The target is the integrase catalytic domain of Escherichia coli transposase InsF (insertion sequence IS3D): YASGPNQKWAGDITYLRTDEGWLYLAVVIDLWSRAVIGWSMSPRMTAQLACDALQMALWRRKRPRNVIVHTDRGGQYCSADYQAQLKRHNLRGSMSAKGCCYDNACVESFFHSLKVECIHGEHFISREIMRATVFNYIECDYNRWRRHSWCGGLSPEQFENKNL

The starting nanobody, numbered sequentially: EVQLVESGGGLVQPGGSLTLSCAASGFIVSRGGLAWYRQAPGKKRELVAGISGSGFTLYMDSVKGRFTISRDNAKNSVYLQMNSLRAEDTAVYYCATTRRRRGRMIFVWGQGTLVTVSS

In silico complex, binder last:
């Protein structure tokens, strides 16, 4: 439970199908507001994918200190590059075992919403069209307008503006 | 109804600059986001830069440092300042936003403005 911004973040990776092959999406969500504050996409599931999403979150939040960043134990999050980035920016890593799914629920809900609300039932010919769809969903719809009961019926952006 | 109208395209020499504008109607740019896309002949449409309703900006690596996206809320318009233009920047440039229809996100596109970078 987070009582304010930049106390706990959660990160995870999903994959999105296109005719050109898979596009992997890494996100970072602030558990306080459910805002997606970092994201990155790549045709390859690498440590750099996770690092780029974290770097965007750090930039967007003006490099906060002592944030707990929760992930699973995936190879990208166990990588030396990712762990070095956590240490370099004074962030505290937290990794769930399989039985601790509560910490990932917000990210799983986000991925479900993305897939149901703009991907399922559509045909994606290229990775570039998928990239555009994800950008617009995150930055022009989800963060801005998607209401959450956790946020008292406000969107992540509205929730943050009201409580800062 | 949401409408987007691009302008400012033209012919420019390599190293030159252009400013594209996207005027929106039926949509308030400060309450949503807009993005610039481009499509070169025989190529797929690609994201160039985006700006959210809150002012967060994003650039693709190919244009980072050369292009700047900005917003004028009073004119309900978004701009793309393109500097240090290269031949590979030649494309039709589109602005776009999204709407929800039947619980789904759909794109709304402008008609595009042509940018040609040639000596």
């Amino acid at each position: 439970y987070a009582s304010g911004p930049n106390q706990k973040w959660a990160g995870d990776i999903t994959y999105l199908r296109t005719d050109e092959g898979w596009l992997y999406l890494a996100v970072v969500i602030d558990l306080w507001s459910r805002a997606v504050i970092g994201w990155s996409m790549s045709p390859r599931m690498t440590a750099q994918l996770a690092c780029d999403a974290l770097q965007m979150a750090l930039w967007r939040r003006k490099r906060p200190r002592n944030v707990i960043v929760h992930t699973d134990r995936g190879g990208q999050y166990c990588s030396a590059d990712y762990q070095a980035q956590l240490k370099r920016h004074n962030l505290r890593g937290s990794m769930s075992a399989k039985g601790c799914c509560y910490d990932n629920a917000c990210v799983e809900s986000f991925f479900h919403s993305l897939k149901v609300e703009c991907i399922h039932g559509e045909h994606f010919i290229s990775r570039e069209i998928m990239r555009a769809t994800v950008f617009n969903y995150i930055e022009c719809d989800y963060n801005r307008w998607r209401r959450h009961s956790w946020c008292g019926g406000l969107s992540p952006e509205q929730f943050e503006n009201k409580n800062l | 109804e949401v409408q987007l109208v691009e302008s400012g395209g033209g012919l420019v020499q390599p190293g030159g600059s252009l400013t594209l504008s996207c005027a929106a109607s039926g949509f308030i740019v400060s309450r949503g986001g807009l993005a610039w896309y481009r499509q070169a002949p025989g190529k797929k449409r690609e994201l160039v830069a985006g700006i959210s309703g809150s002012g967060f900006t994003l650039y693709m690596d190919s244009v980072k440092g050369r292009f700047t996206i900005s917003r004028d809320n009073a004119k309900n318009s978004v701009y793309l300042q393109m500097n240090s233009l290269r031949a590979e920047d030649t494309a039709v440039y589109y602005c776009a936003t999204t709407r929800r229809r039947r619980g789904r996100m759909i794109f709304v596109w402008g008609q595009g403005t042509l940018v040609t970078v040639s000596s």

All structures and binding changes here are computed by a model, not measured.

## Variant 1

What does R31D+T98S+F107P, spanning CDR1 and CDR3, do to the starting nanobody?

Prediction: It ranks worse, so the start remains the baseline. The mutations reverse a charge, remove a methyl group and constrain the backbone, but neither design is placed reliably enough for contacts to explain the result.

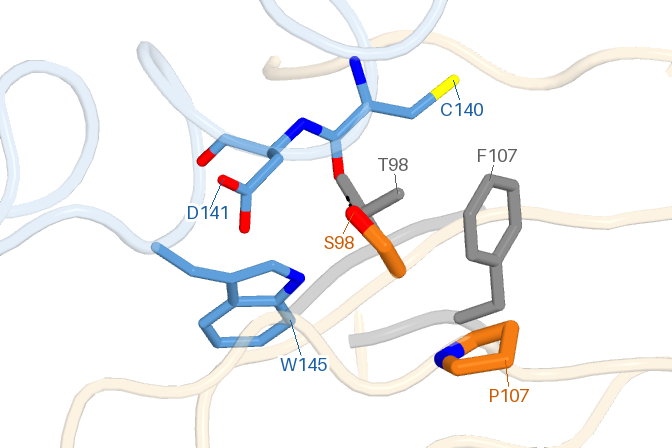
T98S and F107P near target C140, D141 and W145, with the old binder overlaid on the new pose, old side chains gray, new ones orange and target residues blue. The close-ups each come from a single predicted structure, whose polar contacts are dashed; a bond that most other predictions lack is treated as absent in the text.

## Variant 2

How does G32S+S52M+S54D, in CDR1 and CDR2, fare?

Prediction: It ranks slightly better and becomes the baseline. A defined pose emerges: binder S32 touches target R144, M52 lies against target W39, M56, R60, F135 and E139, and D54 forms a salt bridge with target R60. Methionine plausibly suits this partly hydrophobic patch, but no mutation can be credited alone.

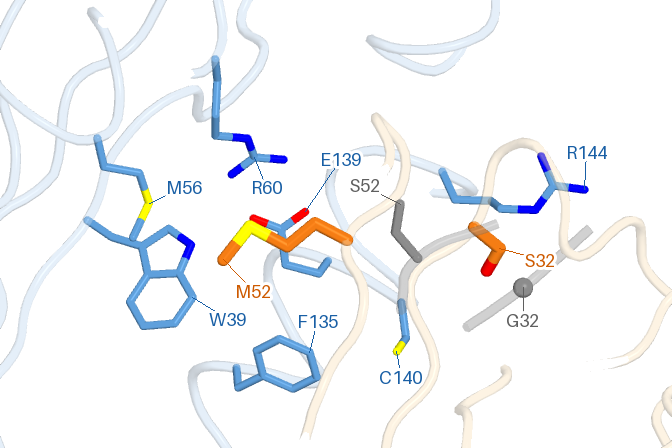
S52M and G32S with target W39, M56, R60, F135, E139 and R144.

## Variant 3

What follows from S32R+F56I+F107Q, one mutation in each CDR?

Prediction: The modelled interface deteriorates sharply, and the set is discarded. In the baseline, S32 meets target R144, F56 covers target M56, W59 and R60, and F107 touches target N136. Now the placement is uncertain. Repulsion between arginines or lost aromatic packing could be responsible.

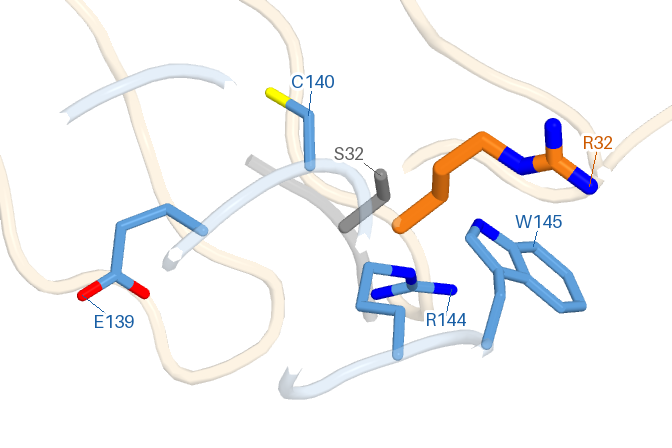
S32R beside target E139, C140, R144 and W145.

## Variant 4

How does the larger side chain of L34F affect CDR1?

Prediction: It is expected to reduce affinity, so leucine stays. L34 only grazes target F135 and C140, and with phenylalanine no dependable pose remains. The ring may disturb the nanobody's own packing.

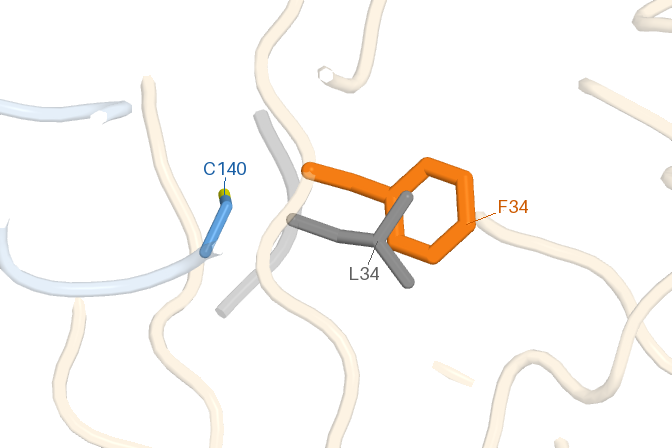
L34F near target C140.

## Variant 5

What happens when D54W trades an acid for an aromatic ring in CDR2?

Prediction: The modelled interaction gets weaker, and D54 is retained. Aspartate pairs with the positive charge of target R60, while the tryptophan variant has no reliable placement. Lost charge, added bulk or both may be the cause.

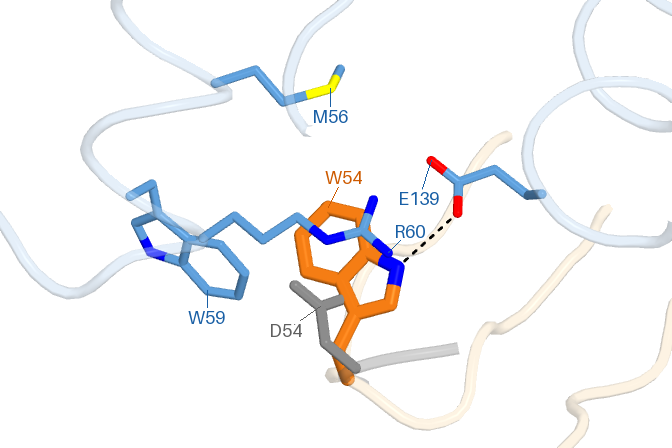
D54W with target M56, W59, R60 and E139.

## Variant 6

Does adding a methyl group to CDR1 through G33A matter?

Prediction: The ranking is about the same, and the baseline stands. The backbone hydrogen bond from G33 to target E139 gives way to one with target R144. As the pose shifts, binder S62 gains a hydrogen bond to target E128 and M52 leaves target W39, so gains and losses may cancel.

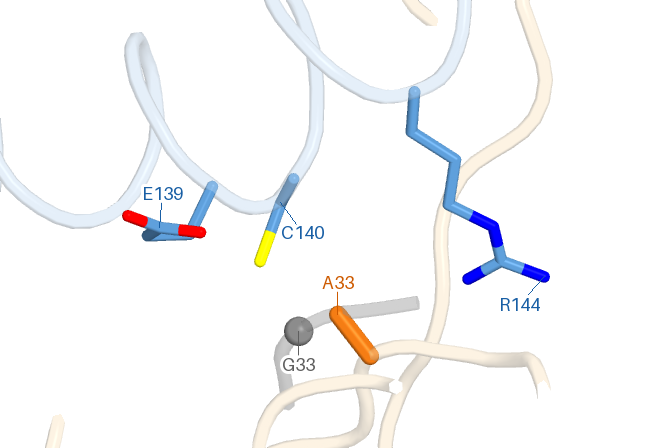
G33A beside target E139, C140 and R144.

## Variant 7

What does F107Q in CDR3 do alone?

Prediction: Expected affinity holds level, and F107 stays. Glutamine hydrogen-bonds to target N136, where the ring previously rested. The nanobody shifts, gaining contacts with target W145 but losing the G33 bond to target E139. This suggests that variant 3's decline involves its other mutations.

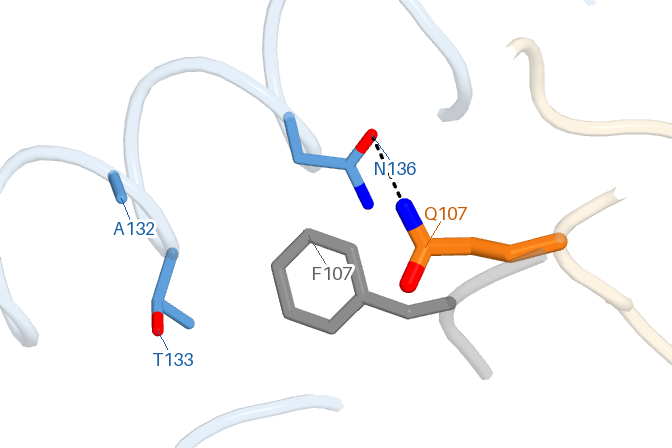
F107Q with target A132, T133 and N136.

## Variant 8

What if M52S restores the original serine in CDR2?

Prediction: The modelled interaction scarcely changes, and M52 remains. Of methionine's broad target patch, serine reaches only E139, while binder S30 and R31 pick up contacts with target R144. Methionine therefore seems dispensable here: touching many residues does not make a side chain essential.

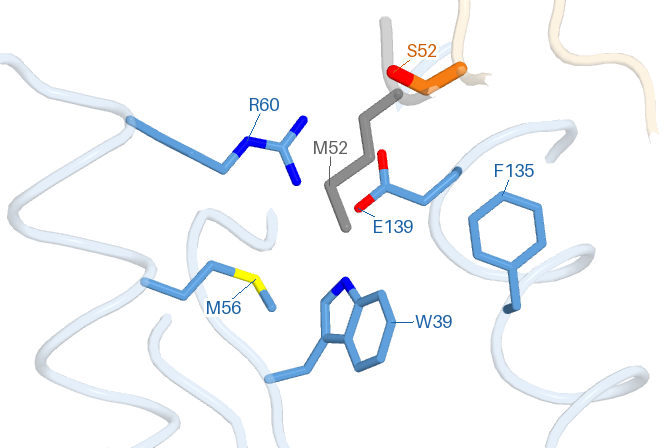
M52S facing target W39, M56, R60, F135 and E139.

## Variant 9

How does CDR3 respond to M105P?

Prediction: The mutation is predicted to improve binding and joins the baseline. M105 has a backbone hydrogen bond with target E117 and touches target C118, N136, Y137 and D141. Proline gives up that bond but nestles against target E117, C118, Y137 and D141, and binder T98 now reaches D141 too. The rigid ring may hold the loop in a suitable shape.

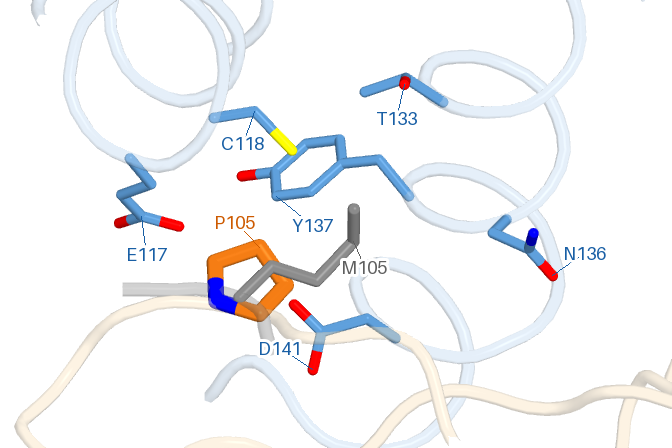
M105P among target E117, C118, N136, Y137 and D141.

## Variant 10

What is the effect of R100Y, which removes a CDR3 charge?

Prediction: It ranks worse and is set aside. R100 forms salt bridges with target E117 and D141, despite the positive target R146 nearby. In a shifted pose, tyrosine lies against target R144 and W145 and hydrogen-bonds to their backbone. These contacts apparently cannot replace the charge pairing.

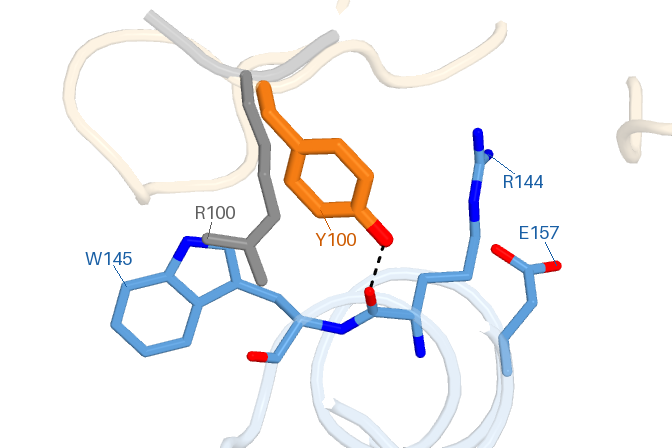
R100Y near target R144, W145 and E157, with the old binder overlaid on the new pose.

## Variant 11

What comes of T97L, a more hydrophobic residue at the base of CDR3?

Prediction: The modelled interface is about as good as before, and T97 stays. Threonine only brushes target N136 and C140, and leucine makes no lasting contact. The pose adjusts, with binder F56 gaining target W39 and S32 losing target R144, seemingly part of an even trade.

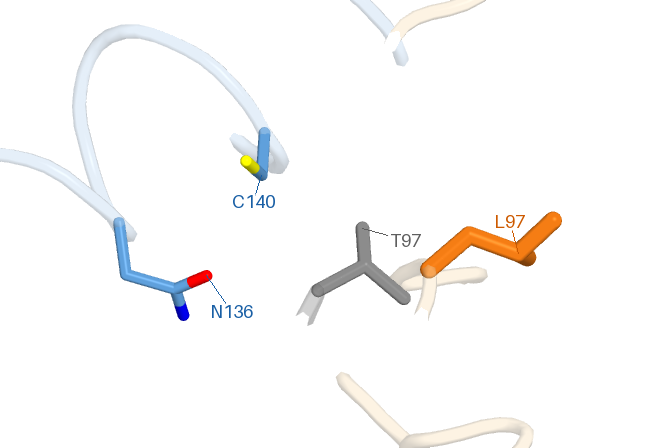
T97L near target N136 and C140.

## Variant 12

How does T98S, in CDR3, perform by itself?

Prediction: It is expected to enhance affinity greatly and is carried forward. Both threonine and serine sit against target C140 and D141, so the contacts do not explain the gain, though losing a methyl group might ease a tight fit. Variant 1 includes this mutation too, showing that a combination's result says little about each member.

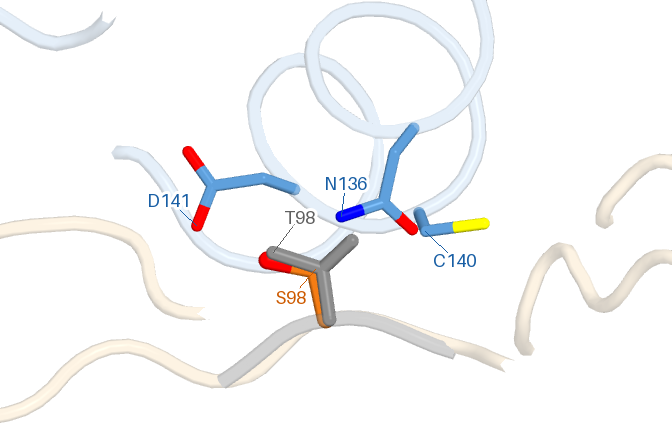
T98S with target N136, C140 and D141.

## Variant 13

What happens with an aromatic ring at the base of CDR3, through T97Y?

Prediction: The modelled interface deteriorates, so threonine is kept. Where T97 skims target N136 and C140, tyrosine engages target R144 and W145. The nanobody moves, separating its G33, A35 and Y37 from target E139, F135 and A132, respectively. Since leucine is tolerated, the larger ring may be what displaces these contacts.

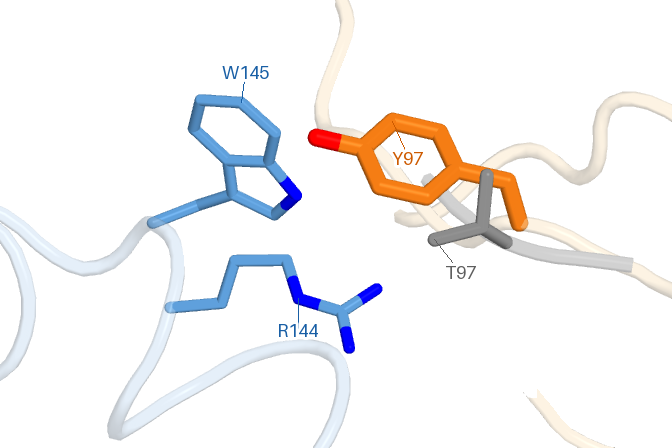
T97Y beside target R144 and W145, with the old binder overlaid on the new pose.

## Variant 14

How does R100Y fare now that CDR3 carries S98?

Prediction: It is predicted to impair binding severely, and R100 stays. The salt bridges to target E117 and D141 disappear, and tyrosine meets target W145 in a different pose. Declines on both baselines suggest that this acidic patch favors a positive partner.

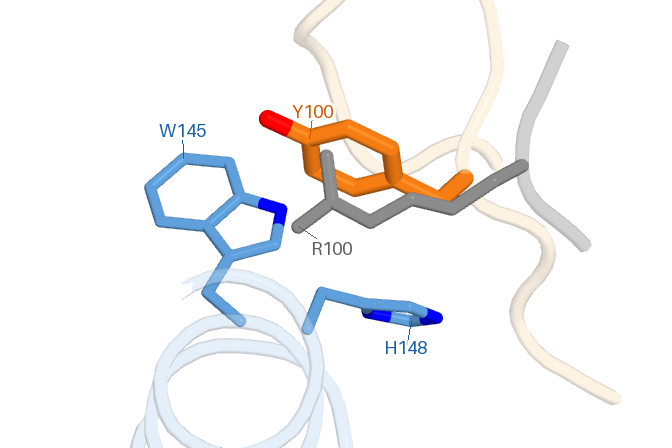
R100Y near target W145 and H148, with the old binder overlaid on the new pose.

## Variant 15

What does R31Q+A35I+S98F do across CDR1 and CDR3?

Prediction: The modelled interaction gets far weaker, and the set is dropped. In the baseline, the R31 backbone hydrogen-bonds to target R144, A35 touches target F135, and S98 meets target C140 and D141. The variant cannot be placed reliably. Crowding at positions 35 and 98 is plausible, but no mutation is tested alone.

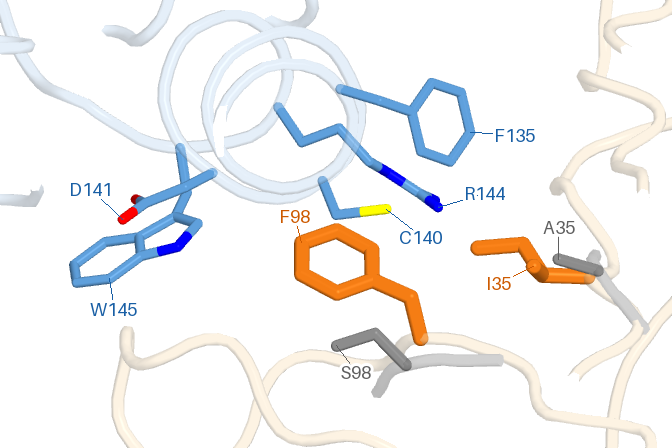
S98F and A35I near target F135, C140 and D141, with the old binder overlaid on the new pose.

## What this target wants

The best design is variant 12, which carries G32S+S52M+S54D+T98S+M105P and ranks far better than the start, with a confidently predicted interface: EVQLVESGGGLVQPGGSLTLSCAASGFIVSRSGLAWYRQAPGKKRELVAGIMGDGFTLYMDSVKGRFTISRDNAKNSVYLQMNSLRAEDTAVYYCATSRRRRGRPIFVWGQGTLVTVSS

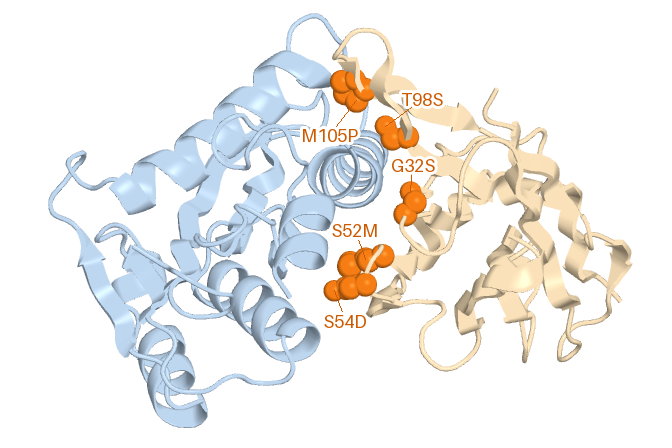
The final complex, with the target pale blue, the binder pale orange and side chains that differ from the start as orange spheres.

The predictions favor a CDR3 fitted around target D141: a small serine at 98, an arginine at 100 that also pairs with target E117, and a proline at 105 against target C118 and Y137. In CDR2 they favor aspartate at 54, opposite target R60.

Binder M52, F56 and L58 together cover the hydrophobic target residues W39, M56, W59 and F135, while binder positions 31 to 33 meet target R144 and E139, largely through the backbone. There is some latitude, since alanine at 33, serine at 52, leucine at 97 and glutamine at 107 each leave predicted binding about level.

The predictions disfavor large aromatic residues at binder positions 34, 54, 97 and 100, and possibly 98, particularly where a ring replaces a salt bridge.